Interviewer: An arginine on one of the target's helices, met by acidic side chains from the binder, marks this site. The target is a CbbQ/NirQ/NorQ C-terminal domain-containing protein, and the design is a 94-residue minibinder.

Target sequence: MLNEAFLERFPVTFEQEYPSTSIEQKILSKLCSDADFCKRLADWADIIRKTFYDGGIEEIISTRRLVHIVRAYNIFGDKAKAIQVCVNRFDDETKQAFLELYDKVDADFVMPVDETPTV

Starting binder sequence: QIILLQFEFRVEDEEDEDEYIIIVVTLLIKVNENGKAIVLFIIEDPDEDEDEEDGKFILIEVDYEEISSIKKIVKFVKKILKKYYGKKKVELIN

This is the structural model for those sequences.
Amino acid sequence: MLNEAFLERFPVTFEQEYPSTSIEQKILSKLCSDADFCKRLADWADIIRKTFYDGGIEEIISTRRLVHIVRAYNIFGDKAKAIQVCVNRFDDETKQAFLELYDKVDADFVMPVDETPTV
Amino acid sequence: QIILLQFEFRVEDEEDEDEYIIIVVTLLIKVNENGKAIVLFIIEDPDEDEDEEDGKFILIEVDYEEISSIKKIVKFVKKILKKYYGKKKVELIN
Repeated sequence: MLNEAFLERFPVTFEQEYPSTSIEQKILSKLCSDADFCKRLADWADIIRKTFYDGGIEEIISTRRLVHIVRAYNIFGDKAKAIQVCVNRFDDETKQAFLELYDKVDADFVMPVDETPTV
Repeated sequence: QIILLQFEFRVEDEEDEDEYIIIVVTLLIKVNENGKAIVLFIIEDPDEDEDEEDGKFILIEVDYEEISSIKKIVKFVKKILKKYYGKKKVELIN
């Protein structure tokens, strides 16, 4: 049940958009046996969403996109490329911000170099 | 070894040449030992909201010969895009 103080601060819909970090991690873990990666992705998404609501970035990331990252990782075995291929829709500033935020939750992450071919 | 490629295509309505969209296609390619390759296609309109898009994550196994050069890859991507966009004109931009 929503209270009046919550309704006055935010639109009614905010509380319903995303699962908790633990629920999101469980969703990813059903699709991927790398428990550390699933936790890091869930933590990453939480940071992106908090940063978005604080006005620090202009985009968010959906649970569906996290699922796509996990599916790509399962097949290709490359964390950086799985993340990179699934965030390509965002402009360059947003992509860089997302990758920098991921780097903060994964000490083993190596920031990718832009490998997009020039024609 | 895993190759990442990205292309931009212009998709244009044949009845209204001034109405077009830009579609970004990102690929991951892994060549297997048996002369096959696994190819992931992510097909997106960067102007659409992130949370409204479904069904643009496409995973296919192909013979390596079908994707053994950039020219062949572009041809293959065009074939896939025409499946989603029908009779619209599809042109590589970059």

How do they fit together?

Designer: All the structures and binding effects here are computed, and none is measured. That arginine is target R65, which forms salt bridges with binder E44 and E50. The binder's strands cover target I75, F76 and V85, while its acidic loop runs past target S62, R64 and R89. Each variant is compared with the parent sequence, the best design up to that point.

Interviewer: Binder I22, on the second strand, has no lasting contact with the target. What does I22→N do?

Designer: The modelled interface is essentially unchanged, so the parent stays. The asparagine also sits away from the target, which probably explains the indifference, although binder Q6 now touches target N88.

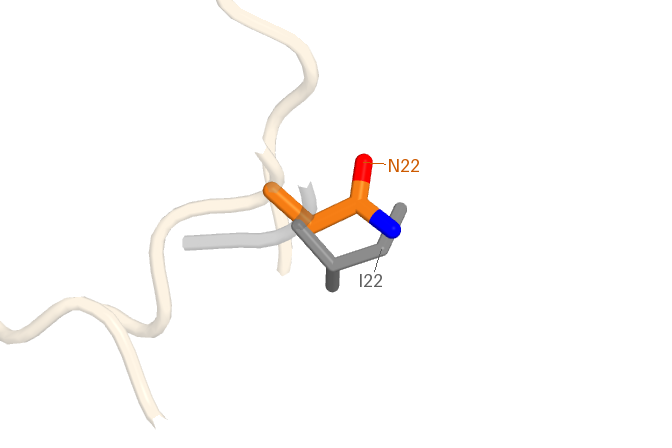
The I22→N mutation, with the old side chain gray and the new one orange; target residues, blue in close-ups, are too distant to appear here. Only one of the repeated predictions is pictured each time, with dashes for its possible hydrogen bonds; a bond that most other predictions lack is treated as absent in the text.

Interviewer: On the first strand, binder L4 rests against target K81, Q84 and V85. What happens with L4→Y?

Designer: The modelled interface deteriorates, and leucine stays. Tyrosine keeps target Q84 and hydrogen bonds to N88, but leaves K81 and V85. The new polar contact apparently fails to repay the loss of leucine's nonpolar fit.

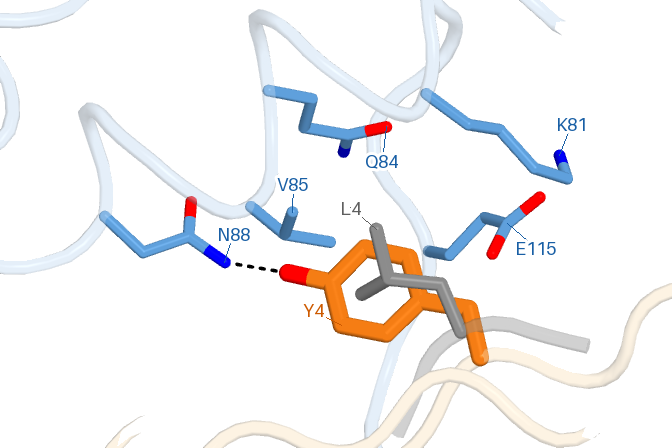
L4→Y beside target K81, Q84, V85 and N88.

Interviewer: Binder T26, on the second strand, touches target V85 and N88 and hydrogen bonds to the latter. How does T26→S fare?

Designer: It improves the modelled interface, and this variant becomes the parent sequence. Serine keeps the hydrogen bond while giving up threonine's packing, and binder Q6 settles against target N88. Removing the methyl branch may let the neighboring side chains fit more comfortably.

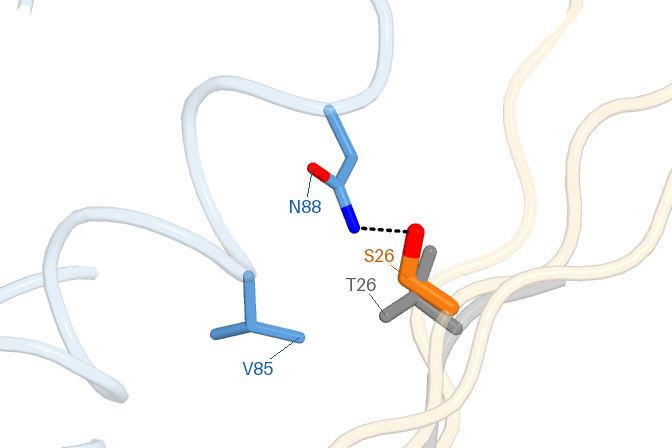
T26→S with target V85 and N88.

Interviewer: Binder S26 now offers just that hydrogen bond to target N88. What about S26→W?

Designer: The modelled interface deteriorates sharply, so serine remains. Tryptophan lies against target V85 and N88 without the hydrogen bond, and the whole binder moves. Binder I70 reaches target V119, but the acidic loop loses contacts with target R65 and R89. The rigid double ring is probably too bulky for this spot.

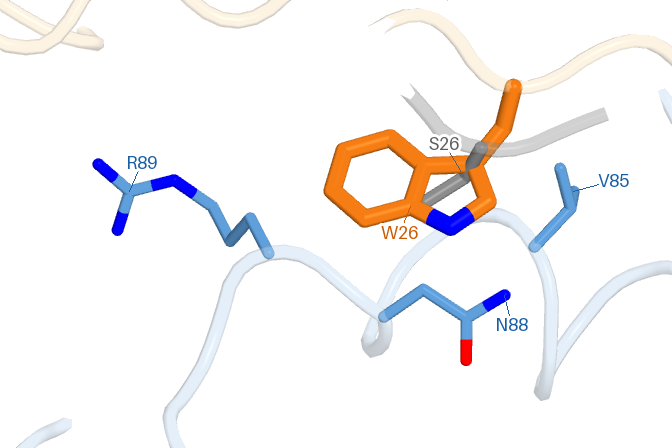
S26→W near target V85, N88 and R89.

Interviewer: Further along that strand, binder V31 makes no consistent target contact. What follows from V31→P?

Designer: The modelled interface holds about level, and the mutation is not kept. Proline stays clear of the target too. Binder K30 gains a hydrogen bond to the backbone of target I75, while the acidic loop loses bonds to target S62 and R89. These changes may offset each other.

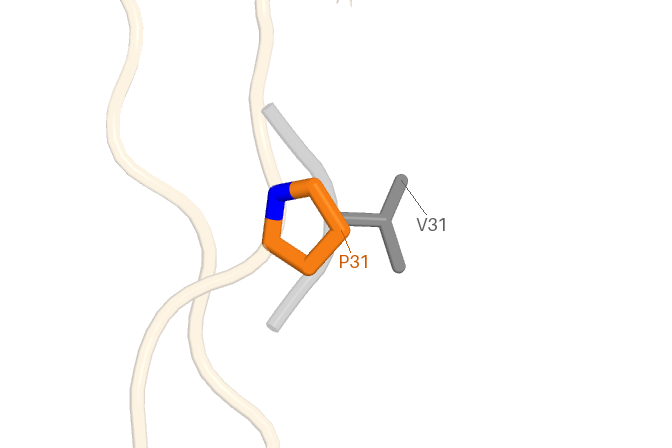
V31→P, with no target residue near enough to show.

Interviewer: Back at binder S26, the partner of target N88, what does S26→Q give?

Designer: No real change in the modelled interface, so the parent keeps serine. Glutamine touches target V85 and N88, hydrogen bonding to N88 and the backbone of V85, while binder Q6 loses its contact with N88. A longer side chain seems acceptable here if it can bend.

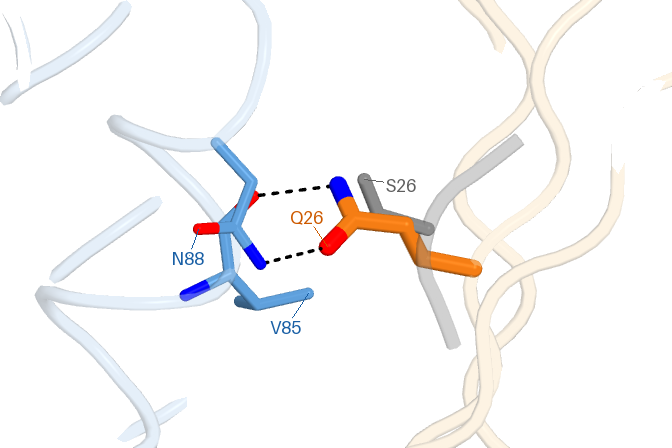
S26→Q alongside target V85 and N88.

Interviewer: Binder L5, on the first strand, touches target P117 in the starting design but has no persistent partner in the parent. And L5→M?

Designer: The modelled interface comes out much the same, and leucine is retained. Methionine finds no partner either. Elsewhere, binder F57 gains target I75 and hydrogen bonds to target S62, N88 and R89 drop away, so individual contacts can change with little net predicted effect.

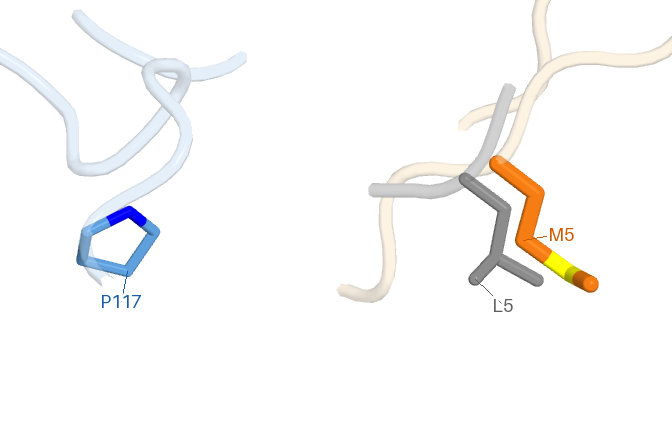
L5→M with target P117.

Interviewer: In the loop, binder E50 hydrogen bonds to target S62, forms a salt bridge with R65 and touches F90. What does E50→D do?

Designer: It leaves the modelled interface about where it is, and E50 stays. Aspartate preserves the links to target S62 and R65, loses F90 and adds a backbone hydrogen bond to R64. Binder D45 also gains a backbone bond to target R89. In this parent, the loop appears able to adjust to a shorter acid.

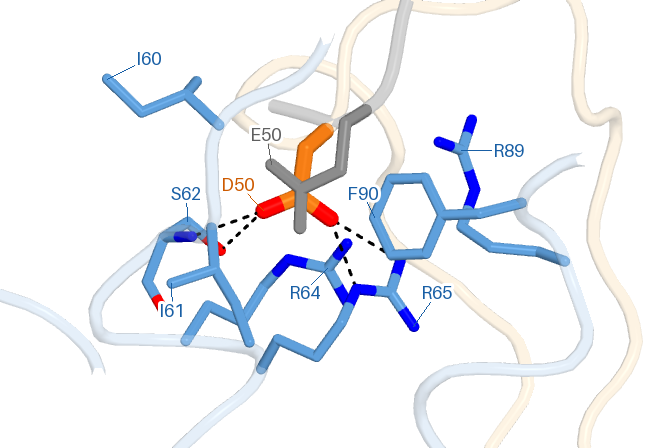
E50→D among target S62, R64, R65, R89 and F90.

Interviewer: Binder E44, on the third strand, forms salt bridges with target R65 and R89. How does E44→K turn out?

Designer: The modelled interface neither improves nor deteriorates appreciably, and the parent stands. Lysine has no stable hold on the target, as expected of a positive charge near arginines. The binder repositions, however, and its E48 forms a salt bridge with target R64. The loop's acids may compensate for the reversal.

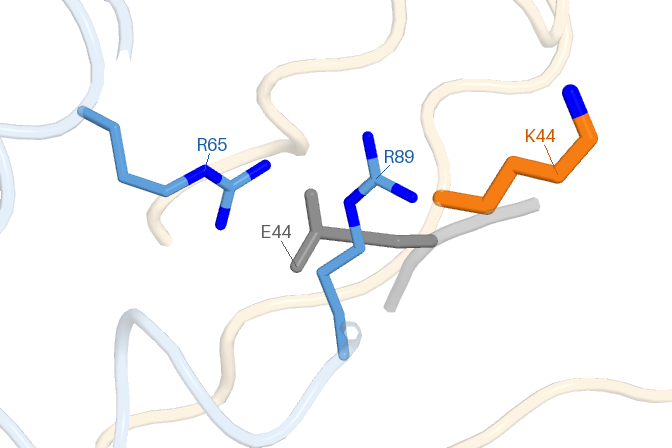
E44→K with target R65 and R89.

Interviewer: Next door in the loop, binder D45 only grazes target R89. What about D45→Q?

Designer: There is little difference in the modelled interface, so aspartate stays. Glutamine is just as marginal a contact. Binder E44 loses its salt bridge to target R89, while binder P46 gains a backbone bond to that arginine. The charge at position 45 seems dispensable.

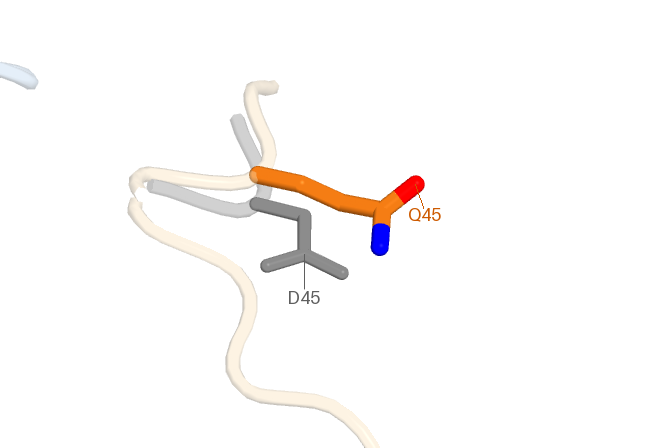
D45→Q, with no target residue within drawing range.

Interviewer: Binder I38, on the third strand, leans on target F76. What comes of I38→W?

Designer: The modelled interface is comparable to the parent's, and the mutation is left behind. Tryptophan reaches target I75 as well as F76. There appears to be room for a large ring, but the added contact brings no predicted benefit.

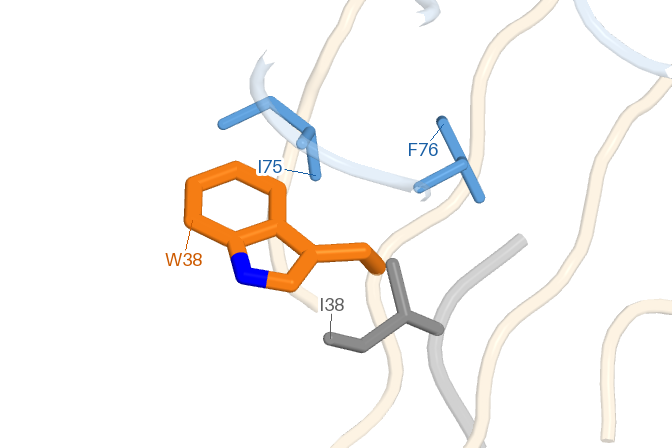
I38→W next to target I75 and F76.

Interviewer: Binder D49 is a loop residue that just brushes target R89. What does D49→V change?

Designer: Overall the modelled interface stays level, and the parent is unchanged. Valine makes no regular target contact. The loop gains backbone bonds to target R64 and R89, while binder E50 loses packing against target R65 and F90, plausibly an even trade.

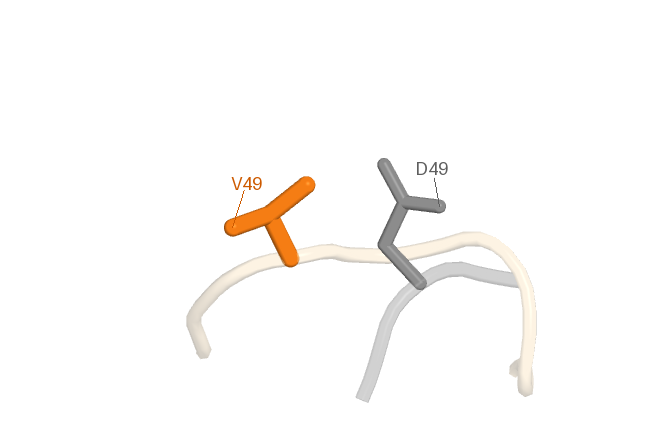
D49→V, with the target too far away to be drawn.

Interviewer: On the second strand, binder L28 sits among target F76, K81 and V85. What is the effect of L28→V?

Designer: The modelled interface deteriorates greatly, and the parent keeps leucine. Valine still meets target F76 and V85 but no longer reaches K81. One carbon smaller and branched closer to the backbone, it probably leaves a gap in this nonpolar patch.

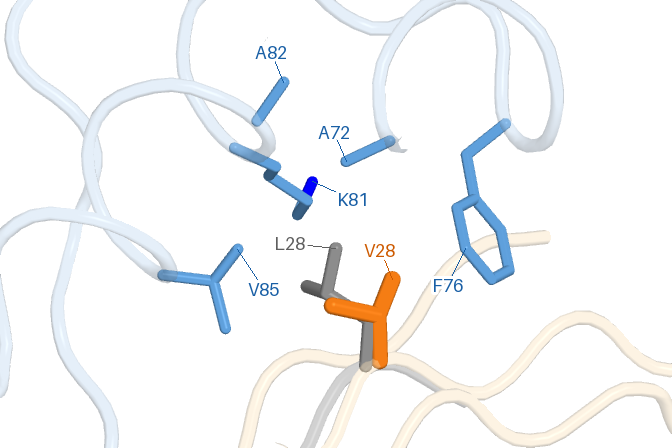
L28→V with target A72, F76, K81, A82 and V85.

Interviewer: Suppose binder S26, with its hydrogen bond to target N88, becomes an acid through S26→E?

Designer: The modelled interface is about as good as before, and serine stays. Glutamate touches target N88 without the hydrogen bond. The loop's contacts also change, with binder D54 engaging target S62 and R65. Like glutamine, glutamate may be flexible enough to fit where tryptophan does not.

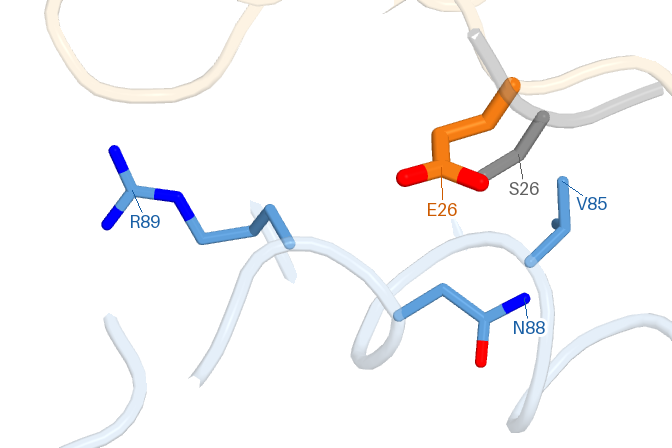
S26→E beside target V85, N88 and R89.

Interviewer: Binder G55 sits in the loop before the fourth strand, without a sustained target contact. What is the result of G55→T?

Designer: The modelled interface improves, and T55 joins S26 in the parent sequence. Threonine rests against target H68, and binder P46 gains a backbone bond to target R89. The added surface, perhaps with a less floppy backbone, seems to outweigh a close approach of like charges between binder D51 and target E17.

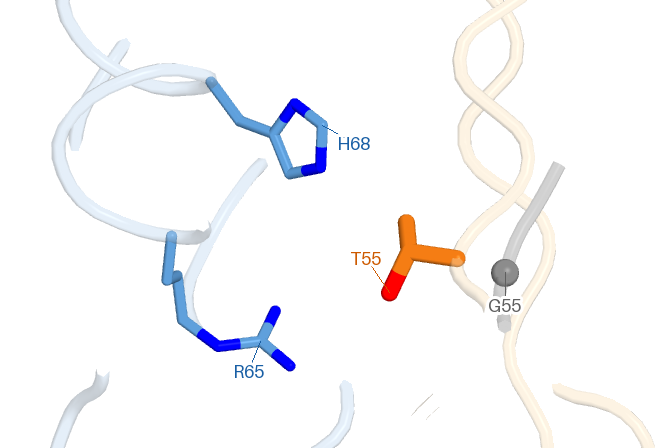
G55→T near target R65 and H68.

Interviewer: In this parent, binder E50 lies against target I60, I61, S62 and R65, with hydrogen bonds to S62 and R64 and a salt bridge to R65. What does E50→D do here?

Designer: This time the modelled interface deteriorates, so glutamate stays. Aspartate keeps the bonds to target S62 and the salt bridge but loses the packing, and the backbone bond to target R64 passes to binder E52. With T55 present, the binder's loop may depend more on glutamate's reach. A mutation that is neutral in one parent can be costly in another.

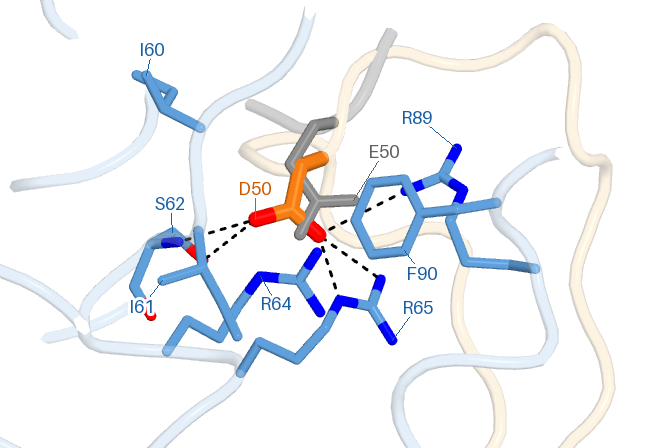
E50→D among target I60, I61, S62, R64 and R65.

Interviewer: Binder E44 now has a salt bridge to target R65 and rests on target R89. What about E44→D?

Designer: The modelled interface improves, and D44 enters the parent sequence. Aspartate keeps both contacts. Binder S26 now touches target V85, binder D51 meets target Y18, and the backbone of binder D45 bonds to target R89, although some packing against target K81 and C86 is lost. The shorter acid may let the surrounding residues seat better.

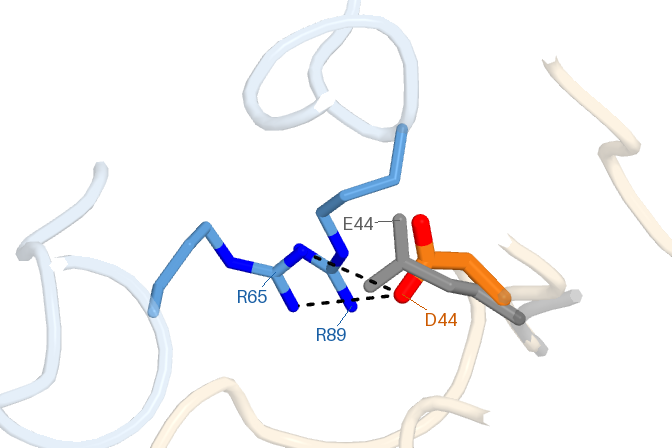
E44→D with target R65 and R89.

Interviewer: On the fourth strand, binder F57 lies across target H68, R71 and I75. How does F57→M fare?

Designer: It makes the modelled interface deteriorate severely, and phenylalanine is retained. Methionine holds target H68 and R71 but loses I75. Further off, binder S26 lets go of target V85 and N88, and binder D45 loses its bond to target R89. A broad, rigid ring probably braces the binder against this helix better than a flexible chain can.

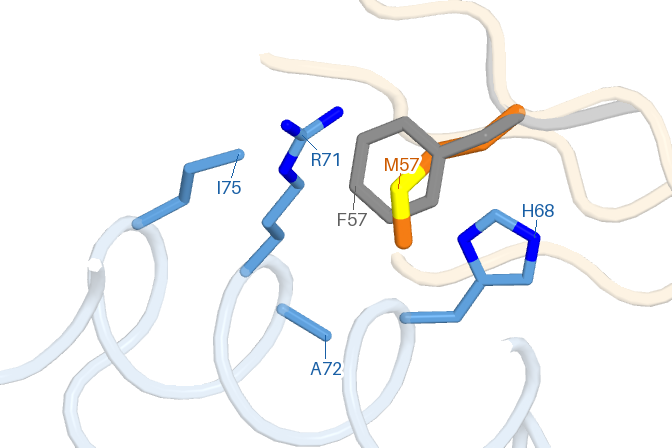
F57→M beside target H68, R71, A72 and I75.

Interviewer: Binder V74, in the second helix, has no regular contact with the target. What happens with V74→K?

Designer: The modelled interface deteriorates by a wide margin, so valine stays. Lysine has no target partner either. Binder L4 regains target K81, while hydrogen bonds to target N88 and R89 disappear. Direct contacts don't explain the result; the charge may disturb the binder's own packing.

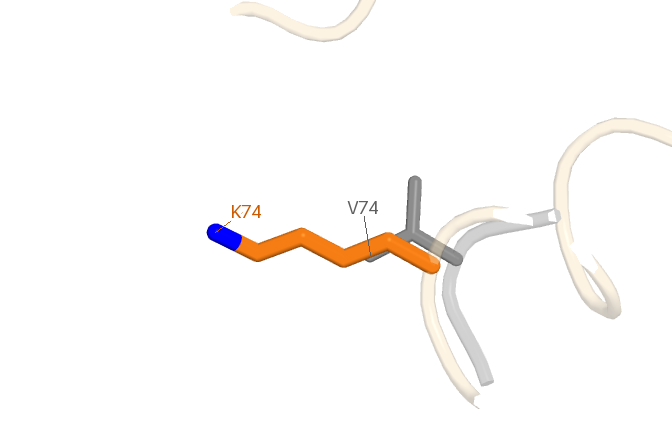
V74→K, with no target residue close enough to appear.

Interviewer: Which design comes out best overall?

Designer: The variant carrying T26→S, E44→D and G55→T. Its modelled interface improves greatly on the starting design's and is predicted with confidence.

Final binder sequence: QIILLQFEFRVEDEEDEDEYIIIVVSLLIKVNENGKAIVLFIIDDPDEDEDEEDTKFILIEVDYEEISSIKKIVKFVKKILKKYYGKKKVELIN

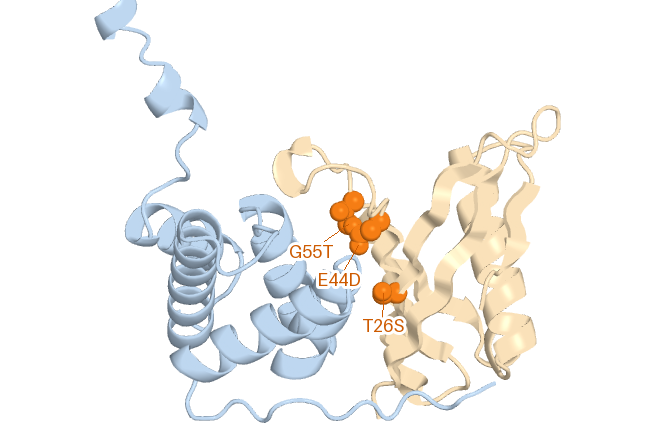
The whole final complex, with the target pale blue, the binder pale orange, and the side chains from T26→S, E44→D and G55→T as orange spheres.

Interviewer: So what does this target want from a binder?

Designer: The predictions favor well-fitted nonpolar side chains on the binder's strands: leucine at 28 against target F76, K81 and V85, leucine at 4 beside target Q84 and V85, and phenylalanine at 57 across target H68, R71 and I75. Threonine at binder position 55 extends the coverage of target H68. At binder position 26, facing target N88, serine is favored over threonine, and flexible polar side chains do about as well as serine.

Around target R65, the favored pair is a short acid at binder position 44 and, once T55 is present, a longer one at 50. Not every negative charge is needed, since binder positions 44, 45 and 49 each give theirs up with little predicted effect.

The predictions argue against bulky aromatics at binder positions 4 and 26, shortening the leucine at 28, trading the ring at 57 for a flexible chain, and placing lysine at 74, even though that position makes no steady contact with the target.